Designing a nanobody against a Bacillales Nudix hydrolase domain protein

A site that mixes acidic and basic side chains with hydrophobic groups and exposed backbone poses a chemical problem: a binder must make up for the water it strips from polar atoms while fitting the nonpolar ones. Here the site belongs to a Nudix hydrolase domain-containing protein from Bacillales, and the binder is a 125-residue nanobody.

Target sequence: MKIRTVSLCLIRRDDQILVEEIVDEVLKKRLYRPIGGTVEHGENSKQTVIREVMEEIGAEIEEPKLSFVIENIFEYLEETGHEIDFIYEAQLRDRKLYNQEHINGLEGESKYNAVWKPIIGFLNNQHEKLIPDGLLELLLNQHKENISNIKHTSTT

Starting nanobody: EVQLLESGGGEVQPGGSLRLSCAASGFTFSKYFMSWYRQAPGKQREWVSTITDDGKTLYAESVKGRFTISRDNAKNTLYLQMSSLRAEDTAVYYCAKYPRNHIYDAAAQSKVDYWGQGTLVTVKP

Predicted complex (target, then binder):
């Protein structure tokens, strides 16, 4: 069983965040995740987030800053997922991208499609879920005193 | 150039068994999640099973307990062992590759970056 280290890039436009959409045909849900991916051997988490944003949407980011770490143990299709998620906040260098409703990339033969979603739109939403677990709570409480930058989640 | 070549399809009696193979080339096979999908006549393509790069296996409910996905990283080959076959298992079976190792992608057809051409499995009445 493998513990995965993941770097995710939180990019904001007002009260919206830039996320990829995952249409889960088994669970019949739409999952949304910030741009990012697995930390590879020989990379640190900041290098990973810069590389992944370039690979997935062809964009450069500025001033990536580590804001949260989520230890996430979860169930998916009767298997245990186990991640350490480094959540970086950053800005897109090309300001014109903030005026697009979709930011498109190409990964292999598939088109990659990132969209802006209002953070509050995920609250109590049975059909659209922000992942990883715990991220929504952190974003909704980010301005409150005494919130930890480290989040531990488990569905067991 | 990424290529996925399925084989092992054919006709089988109900309750029978088949083993499908998918020969992979053009990428580092062991790094990626691999899956099987199927498409019955007149139906949409549906997810069957996924095996992760570290060997975890996931199954659609309709095949759980009857099908076994496996991989041989030394031979760059994905397998699907099918047993207790039923008429509803008749379909073209496709090998699929994911570009990223995200467990949430594992049953998402839209996250597949390369498909094979398919191999037909027919379960006789």
């Amino acid at each position: 069983m493998k513990i995965r280290t993941v770097s995710l890039c939180l990019i904001r436009r007002d009260d919206q965040i830039l996320v990829e959409e995952i249409v889960d045909e088994v669970l019949k849900k739409r999952l949304y995740r910030p741009i990012g991916g697995t930390v590879e051997h020989g990379e640190n988490s900041k290098q990973t987030v810069i590389r992944e944003v370039m690979e997935e949407i062809g964009a450069e980011i500025e001033e990536p800053k580590l804001s949260f770490v989520i230890e996430n143990i979860f169930e998916y299709l009767e298997e245990t997922g186990h991640e350490i998620d480094f959540i970086y906040e950053a800005q897109l260098r090309d300001r014109k991208l903030y005026n697009q409703e979709h930011i498109n990339g190409l990964e292999g033969e598939s088109k990659y499609n990132a969209v802006w979603k209002p953070i509050i739109g995920f609250l109590n939403n049975q059909h659209e879920k922000l992942i990883p677990d715990g991220l929504l709570e952190l974003l909704l409480n980010q301005h409150k005193e005494n919130i930890s930058n480290i989040k531990h989640t488990s569905t067991t | 150039e990424v290529q996925l070549l399925e084989s092992g399809g054919g006709e089988v009696q109900p309750g029978g068994s088949l083993r499908l193979s998918c020969a992979a080339s053009g990428f580092t096979f062991s790094k990626y999640f691999m899956s099987w999908y199927r498409q019955a006549p007149g139906k949409q393509r549906e997810w069957v099973s996924t095996i992760t790069d570290d060997g975890k296996t996931l199954y659609a409910e309709s095949v759980k307990g009857r099908f076994t996905i496996s991989r041989d990283n030394a031979k760059n080959t994905l397998y699907l062992q099918m047993s207790s076959l039923r008429a509803e298992d008749t379909a073209v079976y496709y090998c699929a590759k994911y570009p990223r190792n995200h467990i949430y992608d594992a049953a998402a057809q839209s996250k597949v970056d390369y498909w094979g051409q398919g191999t037909l499995v027919t379960v006789k009445p």

Every structure and outcome here is computed, and none is confirmed by experiment. Numbering runs sequentially along each chain, without an antibody scheme. Each round edits the template, the best nanobody so far. Residues are the binder's unless called the target's.

1. In what direction, if any, does F to D at position 33 move binding? Prediction: It stays about level. In CDR1, F33 rests against target R4. Aspartate could in principle pair with that arginine but finds no lasting partner, and R100 loses its hold on target E107. The contacts do not explain why these losses cost so little.

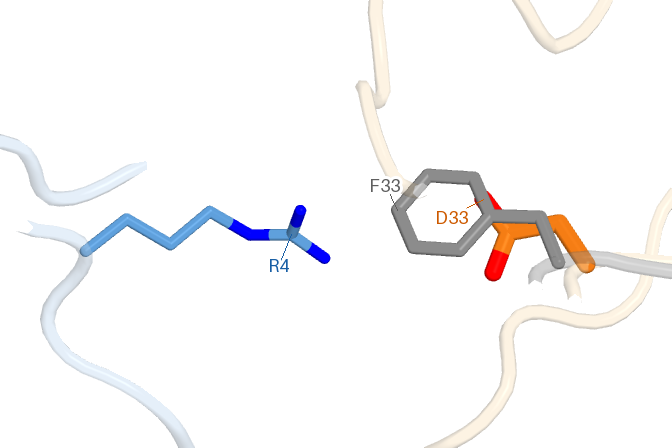
F to D at position 33 beside target R4, with the old side chain gray, the new one orange and target residues blue. These views use one predicted model apiece and draw its polar contacts as dashes; a bond that most other predictions lack is treated as absent in the text.

2. How is binding affected by Y to Q at position 114? Prediction: Hardly at all. Y114, in CDR3, lies against target G108 and E109. Glutamine instead hydrogen-bonds to target E109, which may offset losing the ring and the contact between P99 and target E107.

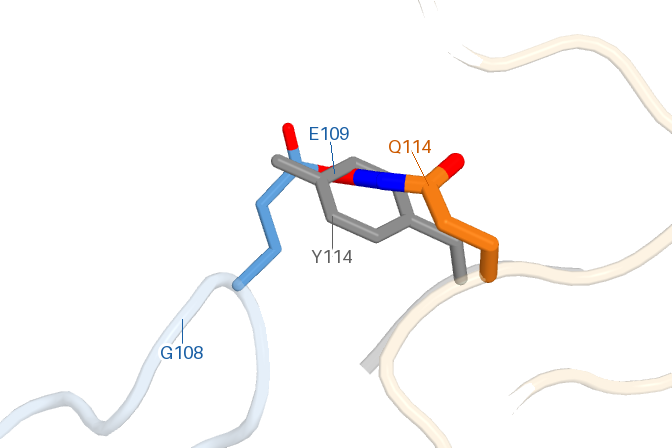
Y to Q at position 114, with target G108 and E109.

3. Does F to Y at position 33 improve binding, or is it a liability? Prediction: Neither; it is about neutral. Tyrosine adds a hydroxyl and only grazes target R4. Together with round 1, this suggests that the phenylalanine's contact contributes little.

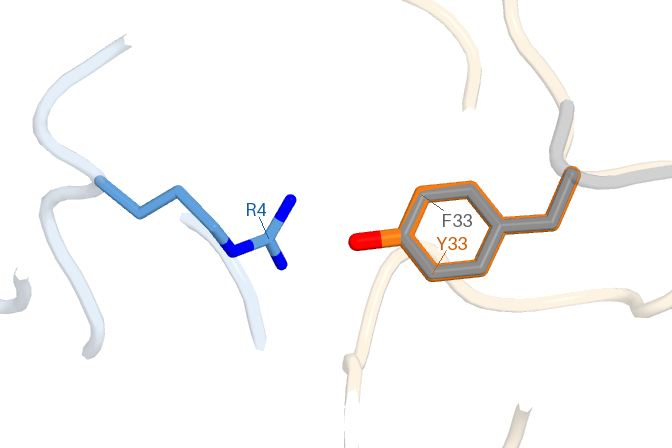
F to Y at position 33, with target R4.

4. How would you summarise the consequence of Y to V at position 104? Prediction: Essentially unaltered binding. This CDR3 tyrosine nestles among target L31, F74, Y76 and I131. The smaller valine reaches only F74 and I131 of that hydrophobic patch, which apparently suffices.

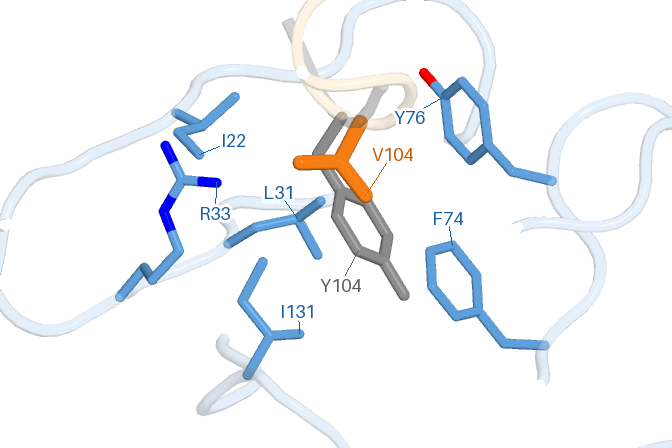
Y to V at position 104, with target L31, F74, Y76 and I131.

5. With S to N at position 110, would you call the binder stronger or weaker? Prediction: Stronger. The CDR3 serine merely brushes the target, whereas asparagine lies against target V23 and hydrogen-bonds to the backbone of target E21 and V23. Its longer amide side chain probably spans a gap that serine cannot. Elsewhere, framework W47 gains a backbone hydrogen bond to target E25 and leaves target L77. The edit joins the template.

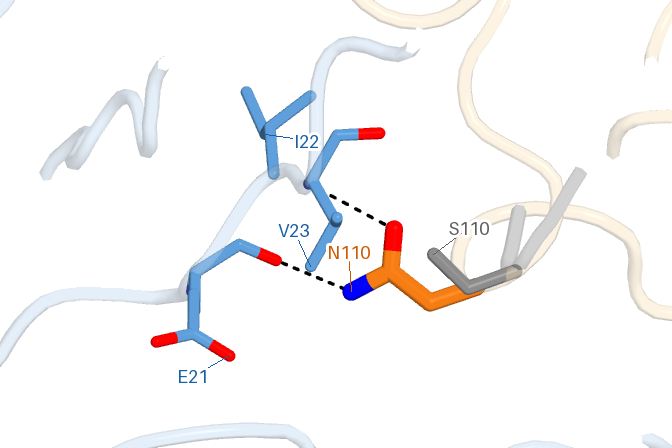
S to N at position 110, with target E21, I22 and V23.

6. Which way, if any, does A to W at position 108 move binding? Prediction: Sharply downward. A108, in CDR3, skims target I22 and V23. With tryptophan, the complex cannot be modelled reliably, so there are no new contacts to interpret. Crowding by the large ring is one possible cause.

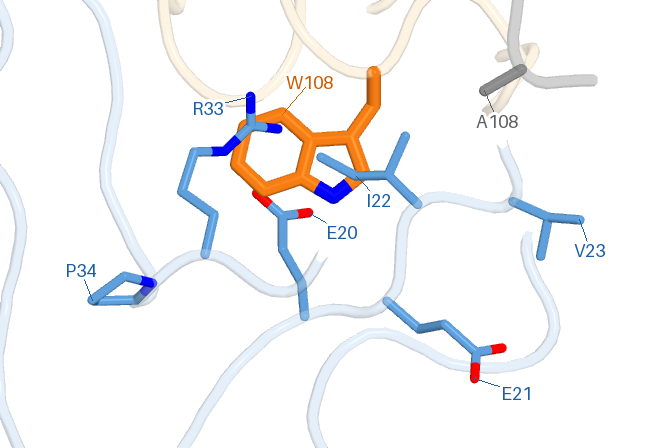
A to W at position 108, laid onto the template's pose near target I22, V23 and R33.

7. How does K to T at position 56 affect binding? Prediction: Positively. In CDR2, lysine and threonine both sit against target M1 and E79, so the local contacts do not explain the gain. A shorter side chain may cost less to immobilise, and W47 regains its contact with target L77. The template now carries T56 and N110.

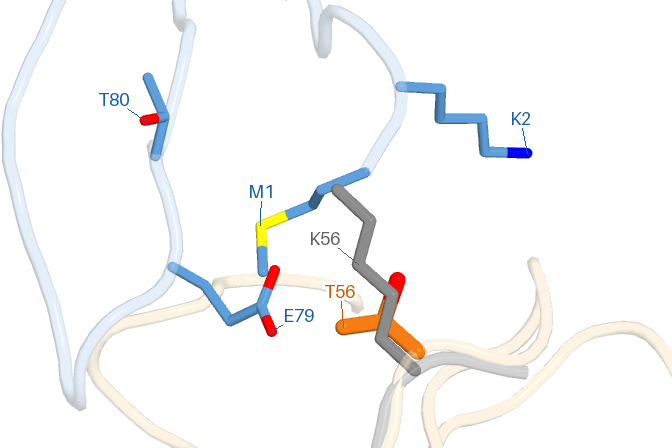
K to T at position 56, with target M1, K2, E79 and T80.

8. Is P to K at position 99 an improvement or a liability? Prediction: Neither. Both residues touch target E107 from CDR3, and lysine adds a salt bridge to it. The cost of drawing charges out of water may cancel that attraction. The template keeps proline.

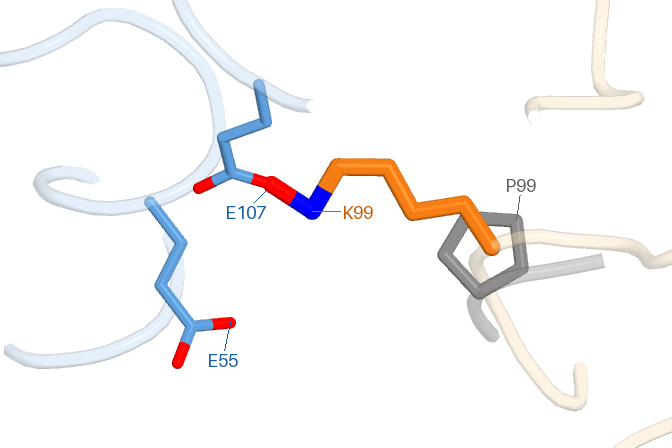
P to K at position 99, with target E55 and E107.

9. What, in brief, follows from N to V at position 110? Prediction: Greatly reduced binding. Valine's side chain cannot hydrogen-bond to the backbone of target E21 and V23, and it meets target Y112 instead. The nanobody shifts, and A107 and Q109 lose their bonds to target E25, suggesting that asparagine anchors this stretch of CDR3.

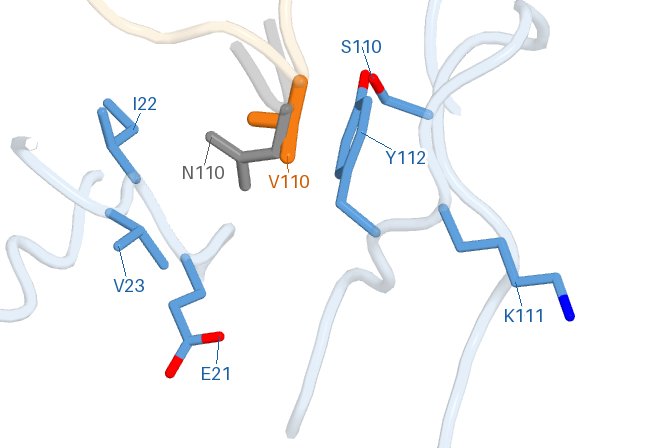
N to V at position 110, with target E21, V23 and Y112.

10. Does Y to P at position 114 make a stronger or weaker binder? Prediction: Weaker. Proline gives up tyrosine's contact with target G108 and E109, and neighbouring D113 loses its backbone pairing with target E109. Since glutamine is tolerated here, proline's constrained backbone is a likelier cause than the missing aromatic ring.

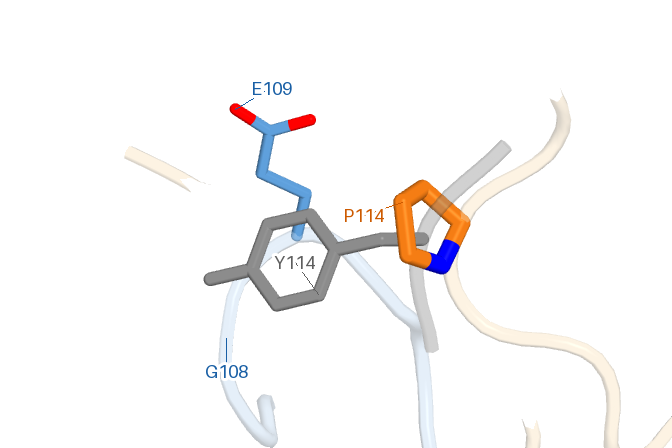
Y to P at position 114, with target G108 and E109.

11. In what direction, if any, does D to W at position 54 shift binding? Prediction: Steeply downward. This CDR2 aspartate hydrogen-bonds to the backbone of target K2 and forms a salt bridge with target R4. Tryptophan leans on target M1 and K2 but makes neither bond, while T56 and I103 lose touch with target M1. Lost charge, added bulk or both may be responsible.

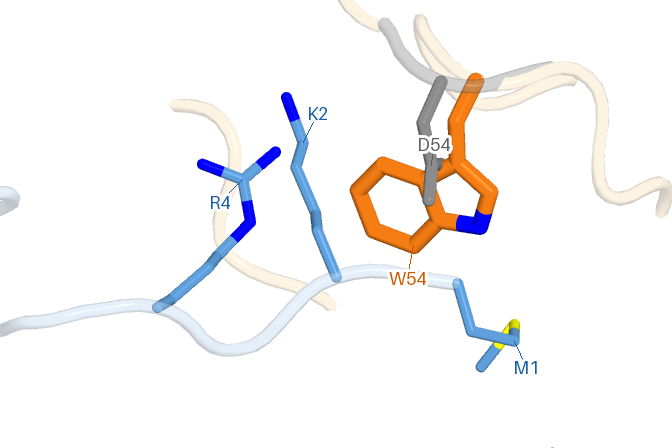
D to W at position 54, with target M1, K2 and R4.

12. How is binding affected by A to Y at position 108? Prediction: Very negatively. Tyrosine touches more than alanine does, covering target I22, V23 and D24 and hydrogen-bonding to the last. However, W47, A107 and Q109 all lose their hydrogen bonds to target E25. Bulk here seems to disturb the surrounding interface, which also fits round 6.

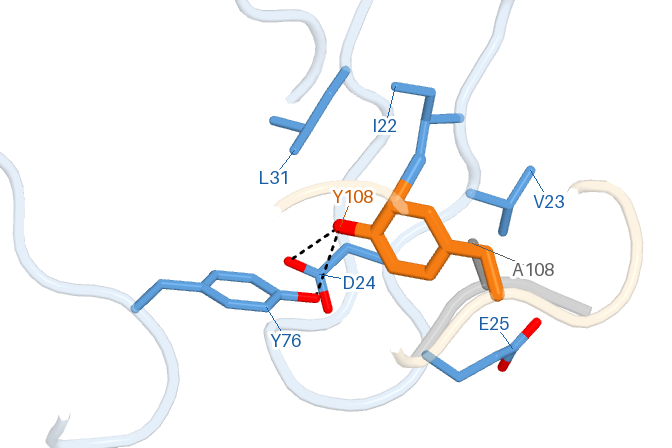
A to Y at position 108, with target I22, V23, D24 and E25.

13. On the present template, does Y to V at position 104 help binding or hurt it? Prediction: Neither; it is about neutral again. Of tyrosine's hydrophobic partners, valine keeps only target F74, and W47 loses its bond to target E25. Full coverage of this patch appears dispensable, though Y104 stays in the template.

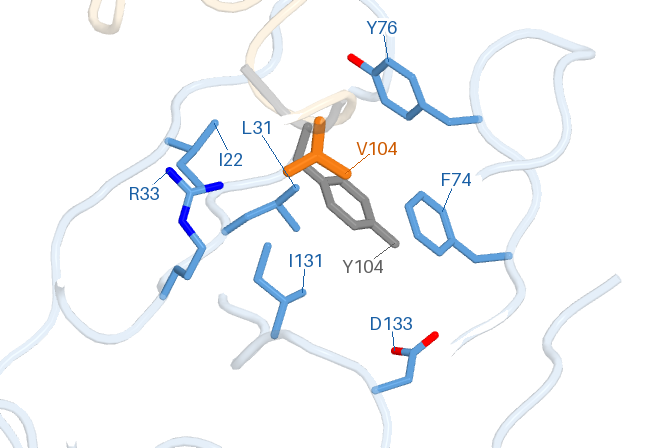
Y to V at position 104, near target L31, F74, Y76 and I131.

14. How would you sum up the effect of N to S at position 110? Prediction: Reduced binding. Restoring serine removes the bonds to the backbone of target E21 and V23. A107 also loses its backbone pairing with target E25, and D105 its salt bridge with target R33. Asparagine's modelled advantage thus persists alongside T56.

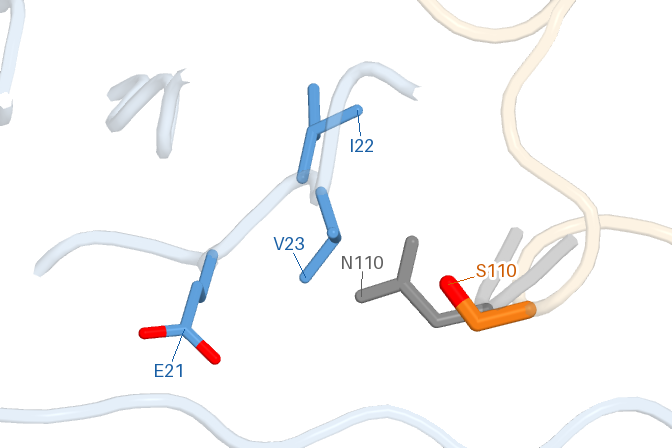
N to S at position 110, with target E21, I22 and V23.

15. Would R to K at position 100 give a stronger or weaker binder? Prediction: Neither; it is comparable to the template. The CDR3 arginine forms salt bridges with target E56 and E107. Lysine keeps these and adds target E52 and E55, so positive charge may matter more than the exact pairings. Arginine stays.

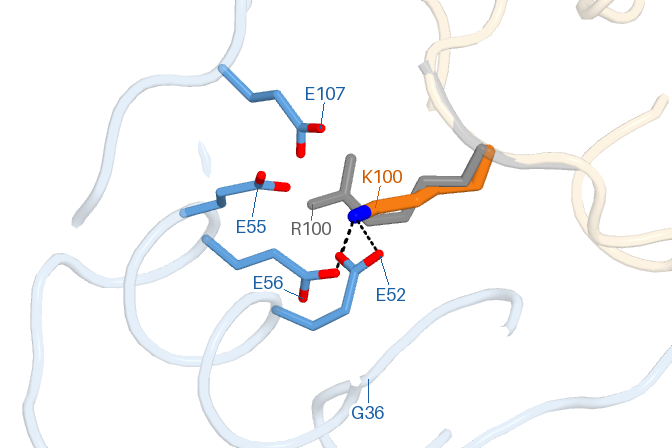
R to K at position 100, with target E52, E55, E56 and E107.

16. Which way, if any, does H to F at position 102 move binding? Prediction: Upward. The CDR3 histidine contacts target V6, R33 and G37. Phenylalanine keeps these and extends to target L8 and G36, while I103 picks up target Y76. A slightly larger, nonpolar ring probably suits this partly hydrophobic surface better. The edit is kept.

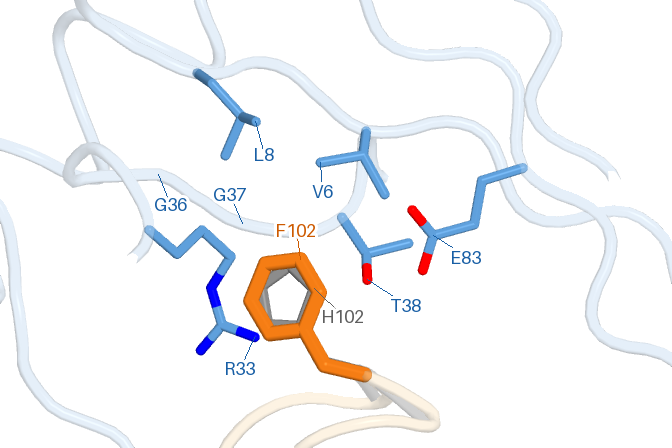
H to F at position 102, with target V6, L8, R33, G36 and G37.

The best design overall combines S to N at position 110, K to T at position 56 and H to F at position 102. It is predicted to bind far better than the start, and its interface is modelled with confidence.

Final nanobody: EVQLLESGGGEVQPGGSLRLSCAASGFTFSKYFMSWYRQAPGKQREWVSTITDDGTTLYAESVKGRFTISRDNAKNTLYLQMSSLRAEDTAVYYCAKYPRNFIYDAAAQNKVDYWGQGTLVTVKP

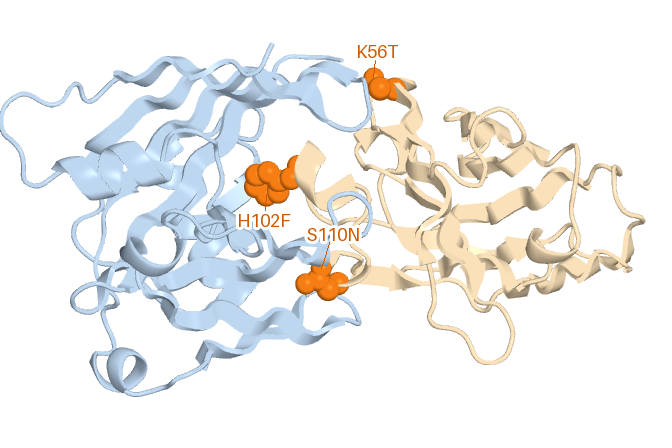
The final complex, with the target pale blue, the binder pale orange and side chains that differ from the start as orange spheres.

For this target, the predictions favor an interface led by CDR3 and supported by CDR2. In CDR3, they favor asparagine at 110 to bond with the target's backbone, a nonpolar ring at 102 and a small residue at 108. Either arginine or lysine at 100 suits the target's glutamates. In CDR2, they favor threonine over lysine at 56, and aspartate at 54 facing target K2 and R4.

Positions 33, 99 and 104 tolerate the substitutions tried, as 114 tolerates glutamine. The predictions argue against large aromatics at 108, tryptophan at 54, valine or serine at 110 and proline at 114. Added contacts alone are a poor guide to expected binding, especially when they come at the expense of the hydrogen bonds around target E25.